Client: The target is a PspA-associated domain-containing protein, possibly a single domain of it. Where does the nanobody sit?

Target: MIVRILNENQYVVPSLYYDDINKLDNEIVHLIAKGDEKGFKNTYAKLIEIVRKNGVPMDVKAIKESDLIIPPADLTFEEARRIFVGEGLIPG

Starting nanobody: QVQLQESGGGLVQPGGSLRLSCAASGFTVQSSWMNWVRQAPEKGLEWVSAILGSEGRTYYKDSVKGRFTVSRDNAKNTLYLQMNSLKPEDAAQYYCAKLRGFQEIEDAYRGQGTQVTVSS

Consultant: Across helices, strands and loops, where the target's hydrophobic Leu6, Ile69 and Ile83 mingle with acidic Asp25, Asp67 and Glu79. Numbering is sequential along each chain. All structures and outcomes here are predictions, with no measurements behind them.

Client: With threonine in place of Leu52 in CDR2, does the nanobody bind less or more avidly?

Consultant: Less avidly, by prediction. Leucine rests against target Pro72, Glu79 and Ile83. Smaller, polar threonine may cover them poorly, but there is no reliable pose to check.

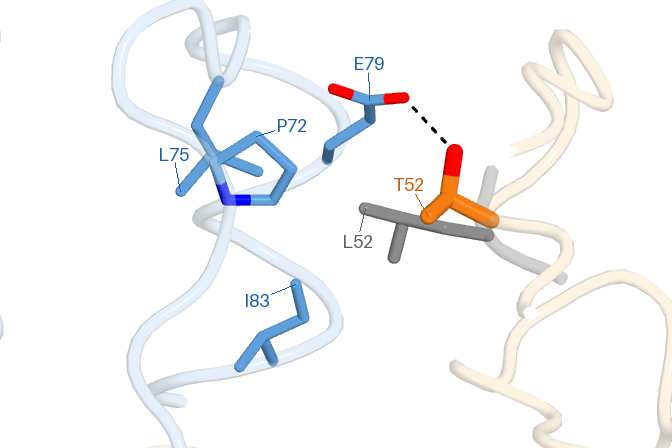
Threonine (new, orange) in place of Leu52 (old, gray), near target Pro72, Glu79 and Ile83 (blue). Here and below, any dashes link polar atoms that lie close in one sampled model; a bond that most other predictions lack is treated as absent in the text.

Client: Glycine in place of Ser31 and phenylalanine in place of Trp33, in CDR1: better, worse or a tie?

Consultant: Far better, as computed, and now the best design so far. Glycine only grazes target Arg82, whereas serine lies against it, and the binder's Gln30 backbone gains a hydrogen bond there. Phenylalanine keeps target Leu6, Pro71 and Ile83 but loses Ile69. Smaller residues may help the loop settle, though neither edit is isolated.

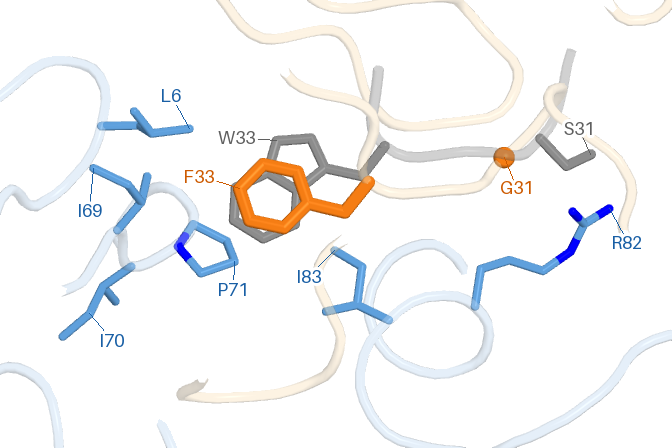
Phenylalanine in place of Trp33 and glycine in place of Ser31, near target Leu6, Pro71 and Arg82.

Client: What follows from threonine in place of Ser32 and leucine in place of Phe33?

Consultant: Reduced predicted binding. Position 32 only brushes target Arg82 either way. Leucine keeps target Leu6 and Ile83 but loses Pro71, so a ring may fill this spot better.

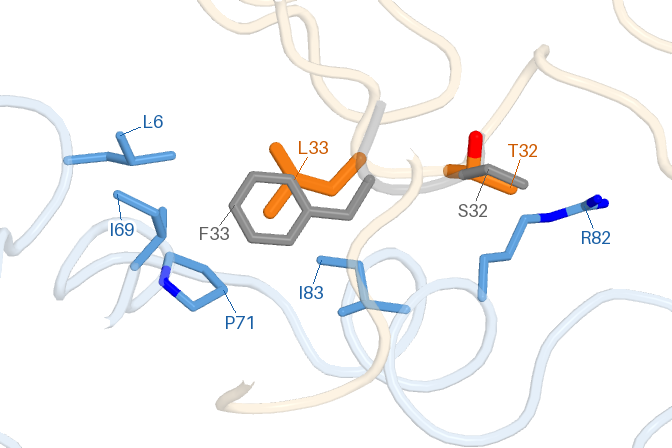
Leucine in place of Phe33 and threonine in place of Ser32, near target Pro71 and Arg82.

Client: Is it stronger or weaker with valine in place of Leu52 and, in CDR3, aspartate in place of Leu99?

Consultant: Far weaker, as modelled. The leucines touch target Glu79 and Ile69, respectively. A charge beside hydrophobic Ile69 could be costly, but the new pose is uncertain.

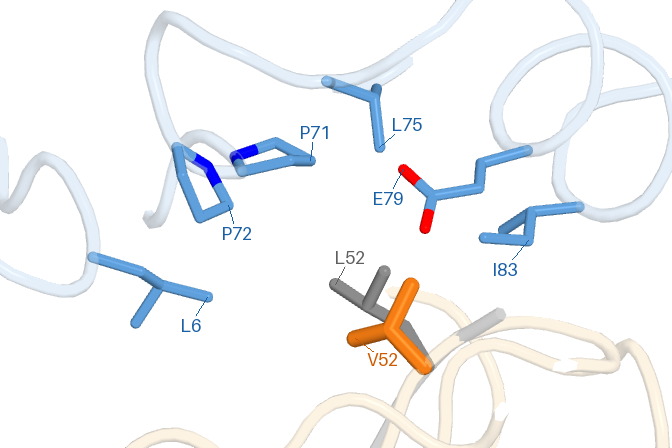
Valine in place of Leu52, near target Glu79 and Ile83.

Client: Does it bind less or more avidly with threonine in place of Leu52 and tyrosine in place of Leu99?

Consultant: Far less avidly, by prediction, again without a dependable pose. Tyrosine might crowd target Ile69, and threonine is already unfavorable alone in the starting design.

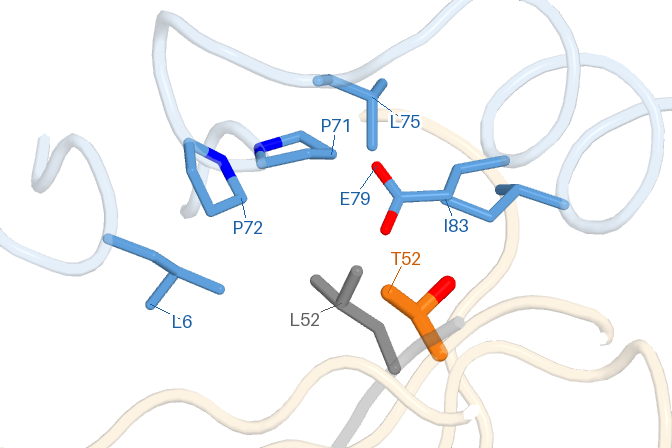
Threonine in place of Leu52, near target Pro72 and Glu79.

Client: How would you tag isoleucine in place of Leu52 with leucine in place of CDR3's Ile105?

Consultant: A predicted tie, so neither is kept. Position 52 trades target Glu79 for Pro71 and Ile83. Position 105 retains its contact with target Ile69 and its backbone hydrogen bond to Asp67. Similar size and greasiness seem sufficient.

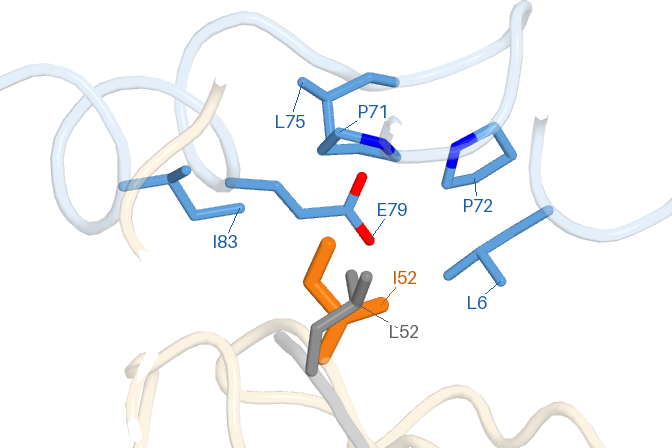
Isoleucine in place of Leu52, near target Pro71, Glu79 and Ile83.

Client: Summarise the effect of tyrosine in place of CDR2's Gly53 and arginine in place of CDR3's Phe102.

Consultant: Greatly reduced predicted binding. Tyrosine reaches target Glu78 and Arg82. Arginine forms a salt bridge with target Asp25 and a hydrogen bond to Asn22, but gives up Tyr44, Leu47 and Phe84. The new bonds may not repay placing a charge in a largely hydrophobic pocket, though tyrosine could also hurt.

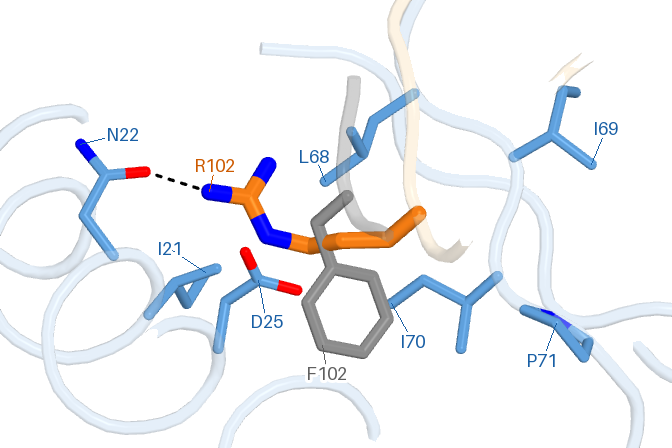
Arginine in place of Phe102, near target Ile21, Asn22 and Asp25.

Client: Stronger or weaker with isoleucine in place of Leu99 and leucine in place of Phe102?

Consultant: Stronger, as modelled, making this the best design so far. Isoleucine eases away from target Ile69, which binder Phe33 now touches. Leucine keeps target Asp25, Leu47 and Phe84 while losing Tyr44, Leu68 and Ile70. These contacts don't readily explain the gain.

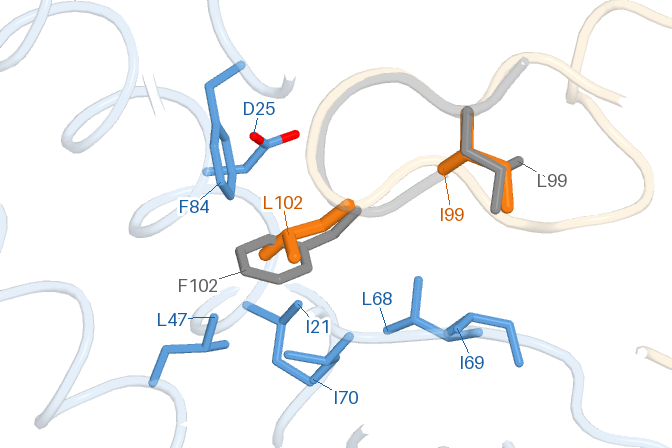
Leucine in place of Phe102 and isoleucine in place of Leu99, near target Leu47, Ile69 and Phe84.

Client: Would tryptophan in place of CDR2's Arg57 make it bind less or more avidly?

Consultant: Less avidly is the prediction. Arginine makes salt bridges to target Asp74 and Glu79, while tryptophan merely skims Glu79. This acidic patch appears to prefer a positive partner.

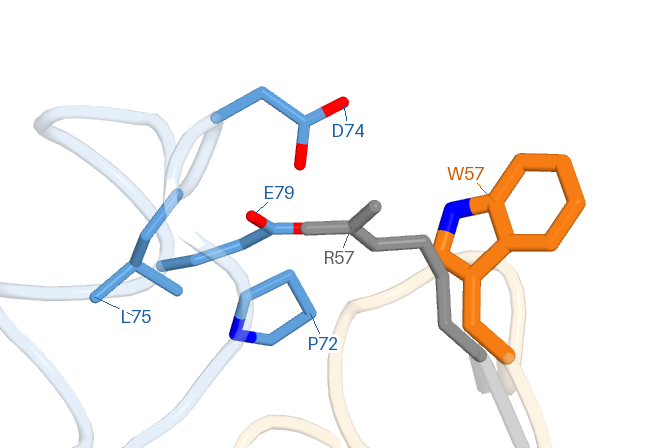
Tryptophan in place of Arg57, near target Asp74 and Glu79.

Client: Lysine in place of Leu102 and histidine in place of Ile105: better, worse or a tie?

Consultant: Far worse, as computed. No trustworthy pose emerges. Both edits put polar groups where the binder meets hydrophobic target residues, Leu47 and Phe84 for the first and Ile69 for the second, which may explain it.

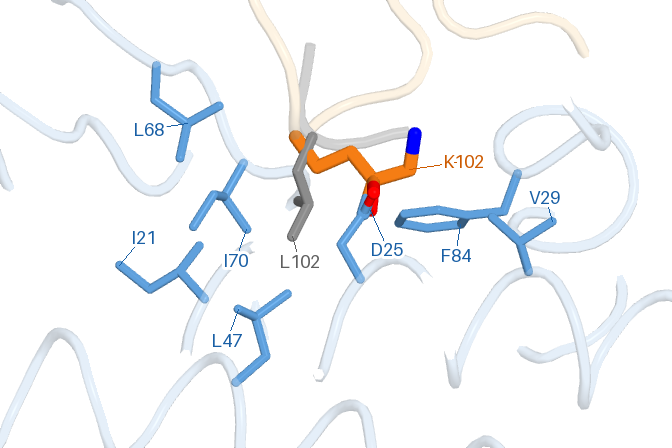
Lysine in place of Leu102, near target Asp25, Leu47 and Phe84.

Client: What is the consequence of arginine in place of Glu104, in CDR3?

Consultant: Enhanced predicted binding, and it becomes the best design so far. Glutamate sits beside the target's similarly charged Asp67. Arginine turns that likely repulsion into a salt bridge and leans on target Tyr18. The binder's framework Gly44 and Leu45 also gain backbone hydrogen bonds to target Glu65 and Ser66.

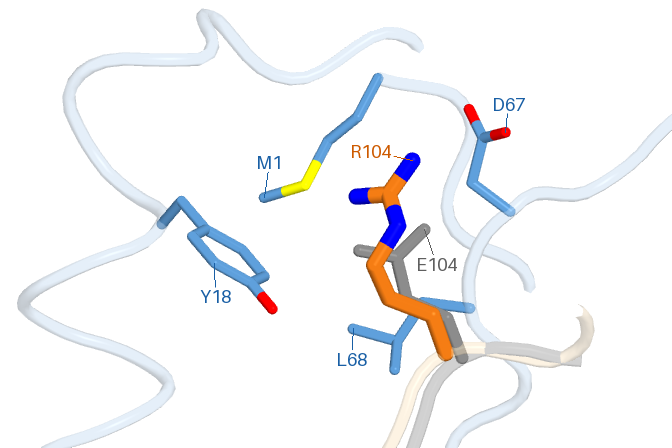
Arginine in place of Glu104, near target Tyr18 and Asp67.

Client: Stronger or weaker with isoleucine in place of Leu52 and threonine in place of CDR3's Arg100?

Consultant: Weaker, as modelled. Isoleucine keeps leucine's contacts and adds target Pro72, while threonine loses arginine's salt bridge to target Asp25. That loss is the likelier cause.

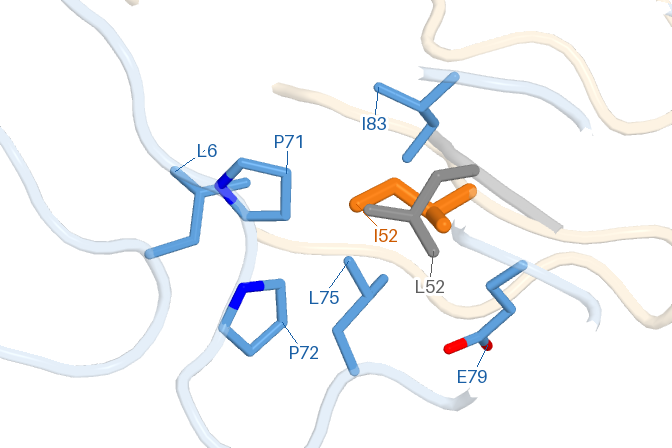
Isoleucine in place of Leu52, near target Pro72, Glu79 and Ile83.

Client: Is binding less or more avid with tryptophan in place of Phe33 and aspartate in place of Arg100?

Consultant: Less avid, by prediction. Both rings touch the same target residues, but aspartate forfeits the bridge to target Asp25. That again suggests Arg100 matters, although the larger ring may contribute.

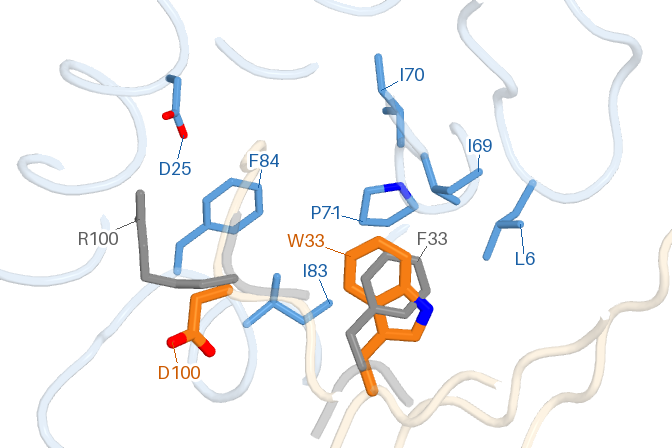
Tryptophan in place of Phe33 and aspartate in place of Arg100, near target Leu6, Asp25 and Ile83.

Client: How would you tag asparagine in place of Thr28, in CDR1?

Consultant: A computed tie, so threonine stays. A backbone hydrogen bond to target Arg82 gives way to a hydrogen bond with target Glu87, apparently an even exchange.

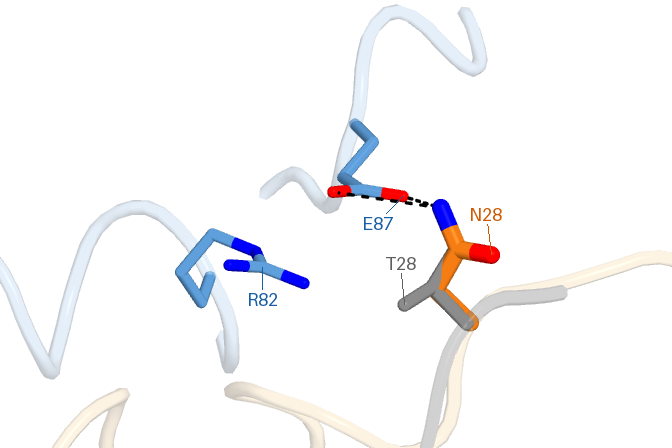
Asparagine in place of Thr28, near target Arg82 and Glu87.

Client: Summarise the effect of histidine in place of Leu102.

Consultant: Sharply reduced predicted binding. Histidine hydrogen-bonds to target Asp25 but loses Ile21, Leu47 and Phe84. As a lone edit, it is the clearest sign that filling this pocket with hydrocarbon matters more than bonding to its acid.

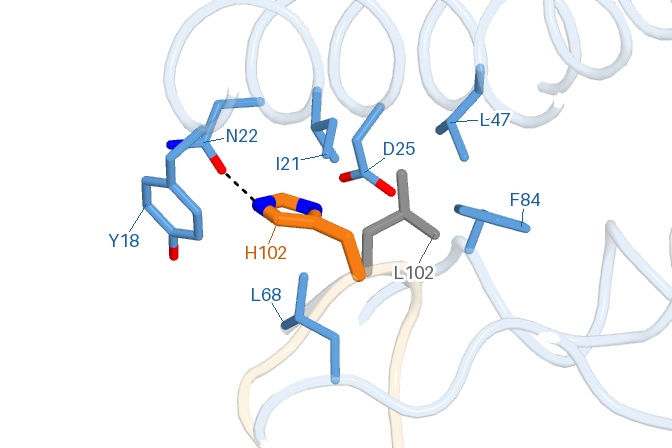
Histidine in place of Leu102, near target Ile21, Asp25, Leu47 and Phe84.

Client: Stronger or weaker with glutamate in place of Gln30 and isoleucine in place of Leu52?

Consultant: Neither; predicted binding is comparable, and the edits are dropped. Position 30 bonds to target Arg82 through its backbone, which may make its side chain less important. Isoleucine again adds target Pro72 without evident benefit.

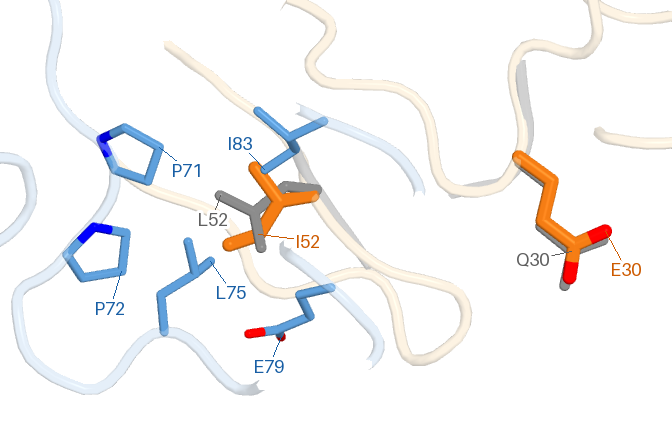
Isoleucine in place of Leu52 and glutamate in place of Gln30, with target Pro72, Glu79 and Ile83.

Client: Does it bind less or more avidly with asparagine in place of CDR1's Phe27 and serine in place of Arg104?

Consultant: Far less avidly, by prediction. Serine loses the bridge to target Asp67 and the contact with Tyr18, and the framework's hydrogen bonds to target Glu65 and Ser66 disappear. Binder Phe27 has no consistent target contact, but it might support its own loop, so both edits could matter.

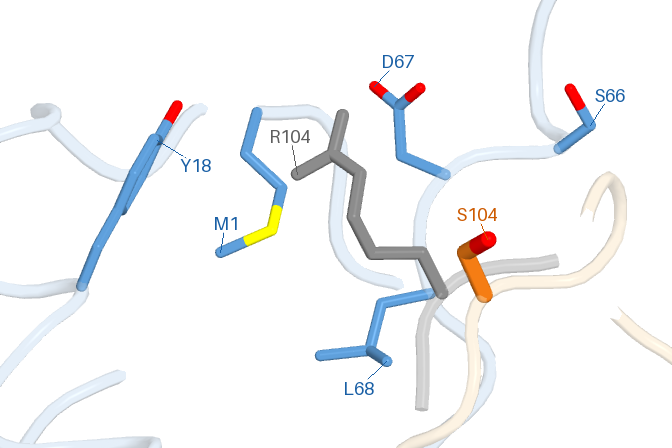
Serine in place of Arg104, near target Tyr18, Ser66 and Asp67.

Client: Which design is best overall?

Consultant: The one carrying Gly31, Phe33, Ile99, Leu102 and Arg104. It is predicted to bind far better than the start, with a confidently modelled interface.

Its sequence: QVQLQESGGGLVQPGGSLRLSCAASGFTVQGSFMNWVRQAPEKGLEWVSAILGSEGRTYYKDSVKGRFTVSRDNAKNTLYLQMNSLKPEDAAQYYCAKIRGLQRIEDAYRGQGTQVTVSS

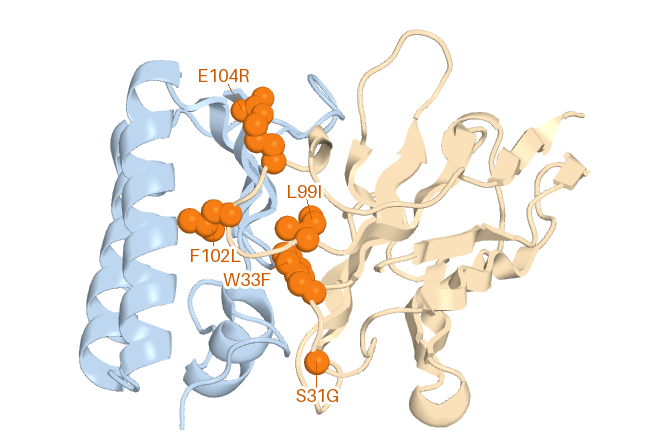
The final complex, with the target pale blue, the binder pale orange and side chains differing from the start as orange spheres.

Client: What does this target want from a binder?

Consultant: The predictions favor hydrophobic contacts supported by positive charges. On the binder, that means leucine at 102 against target Ile21, Leu47 and Phe84; phenylalanine at 33 against target Leu6, Pro71 and Ile83; and leucine or isoleucine at 52, 99 and 105. Phe33 shares its credit with Gly31, and Leu102 with Ile99. Binder Trp47 and Tyr59 also cover target Leu6, though neither is varied.

They favor arginine at 57 for target Asp74 and Glu79, at 104 for target Asp67, and probably at 100 for target Asp25. They disfavor removing those arginines, putting threonine at 52, or placing polar or charged side chains at 102, even ones that gain hydrogen bonds.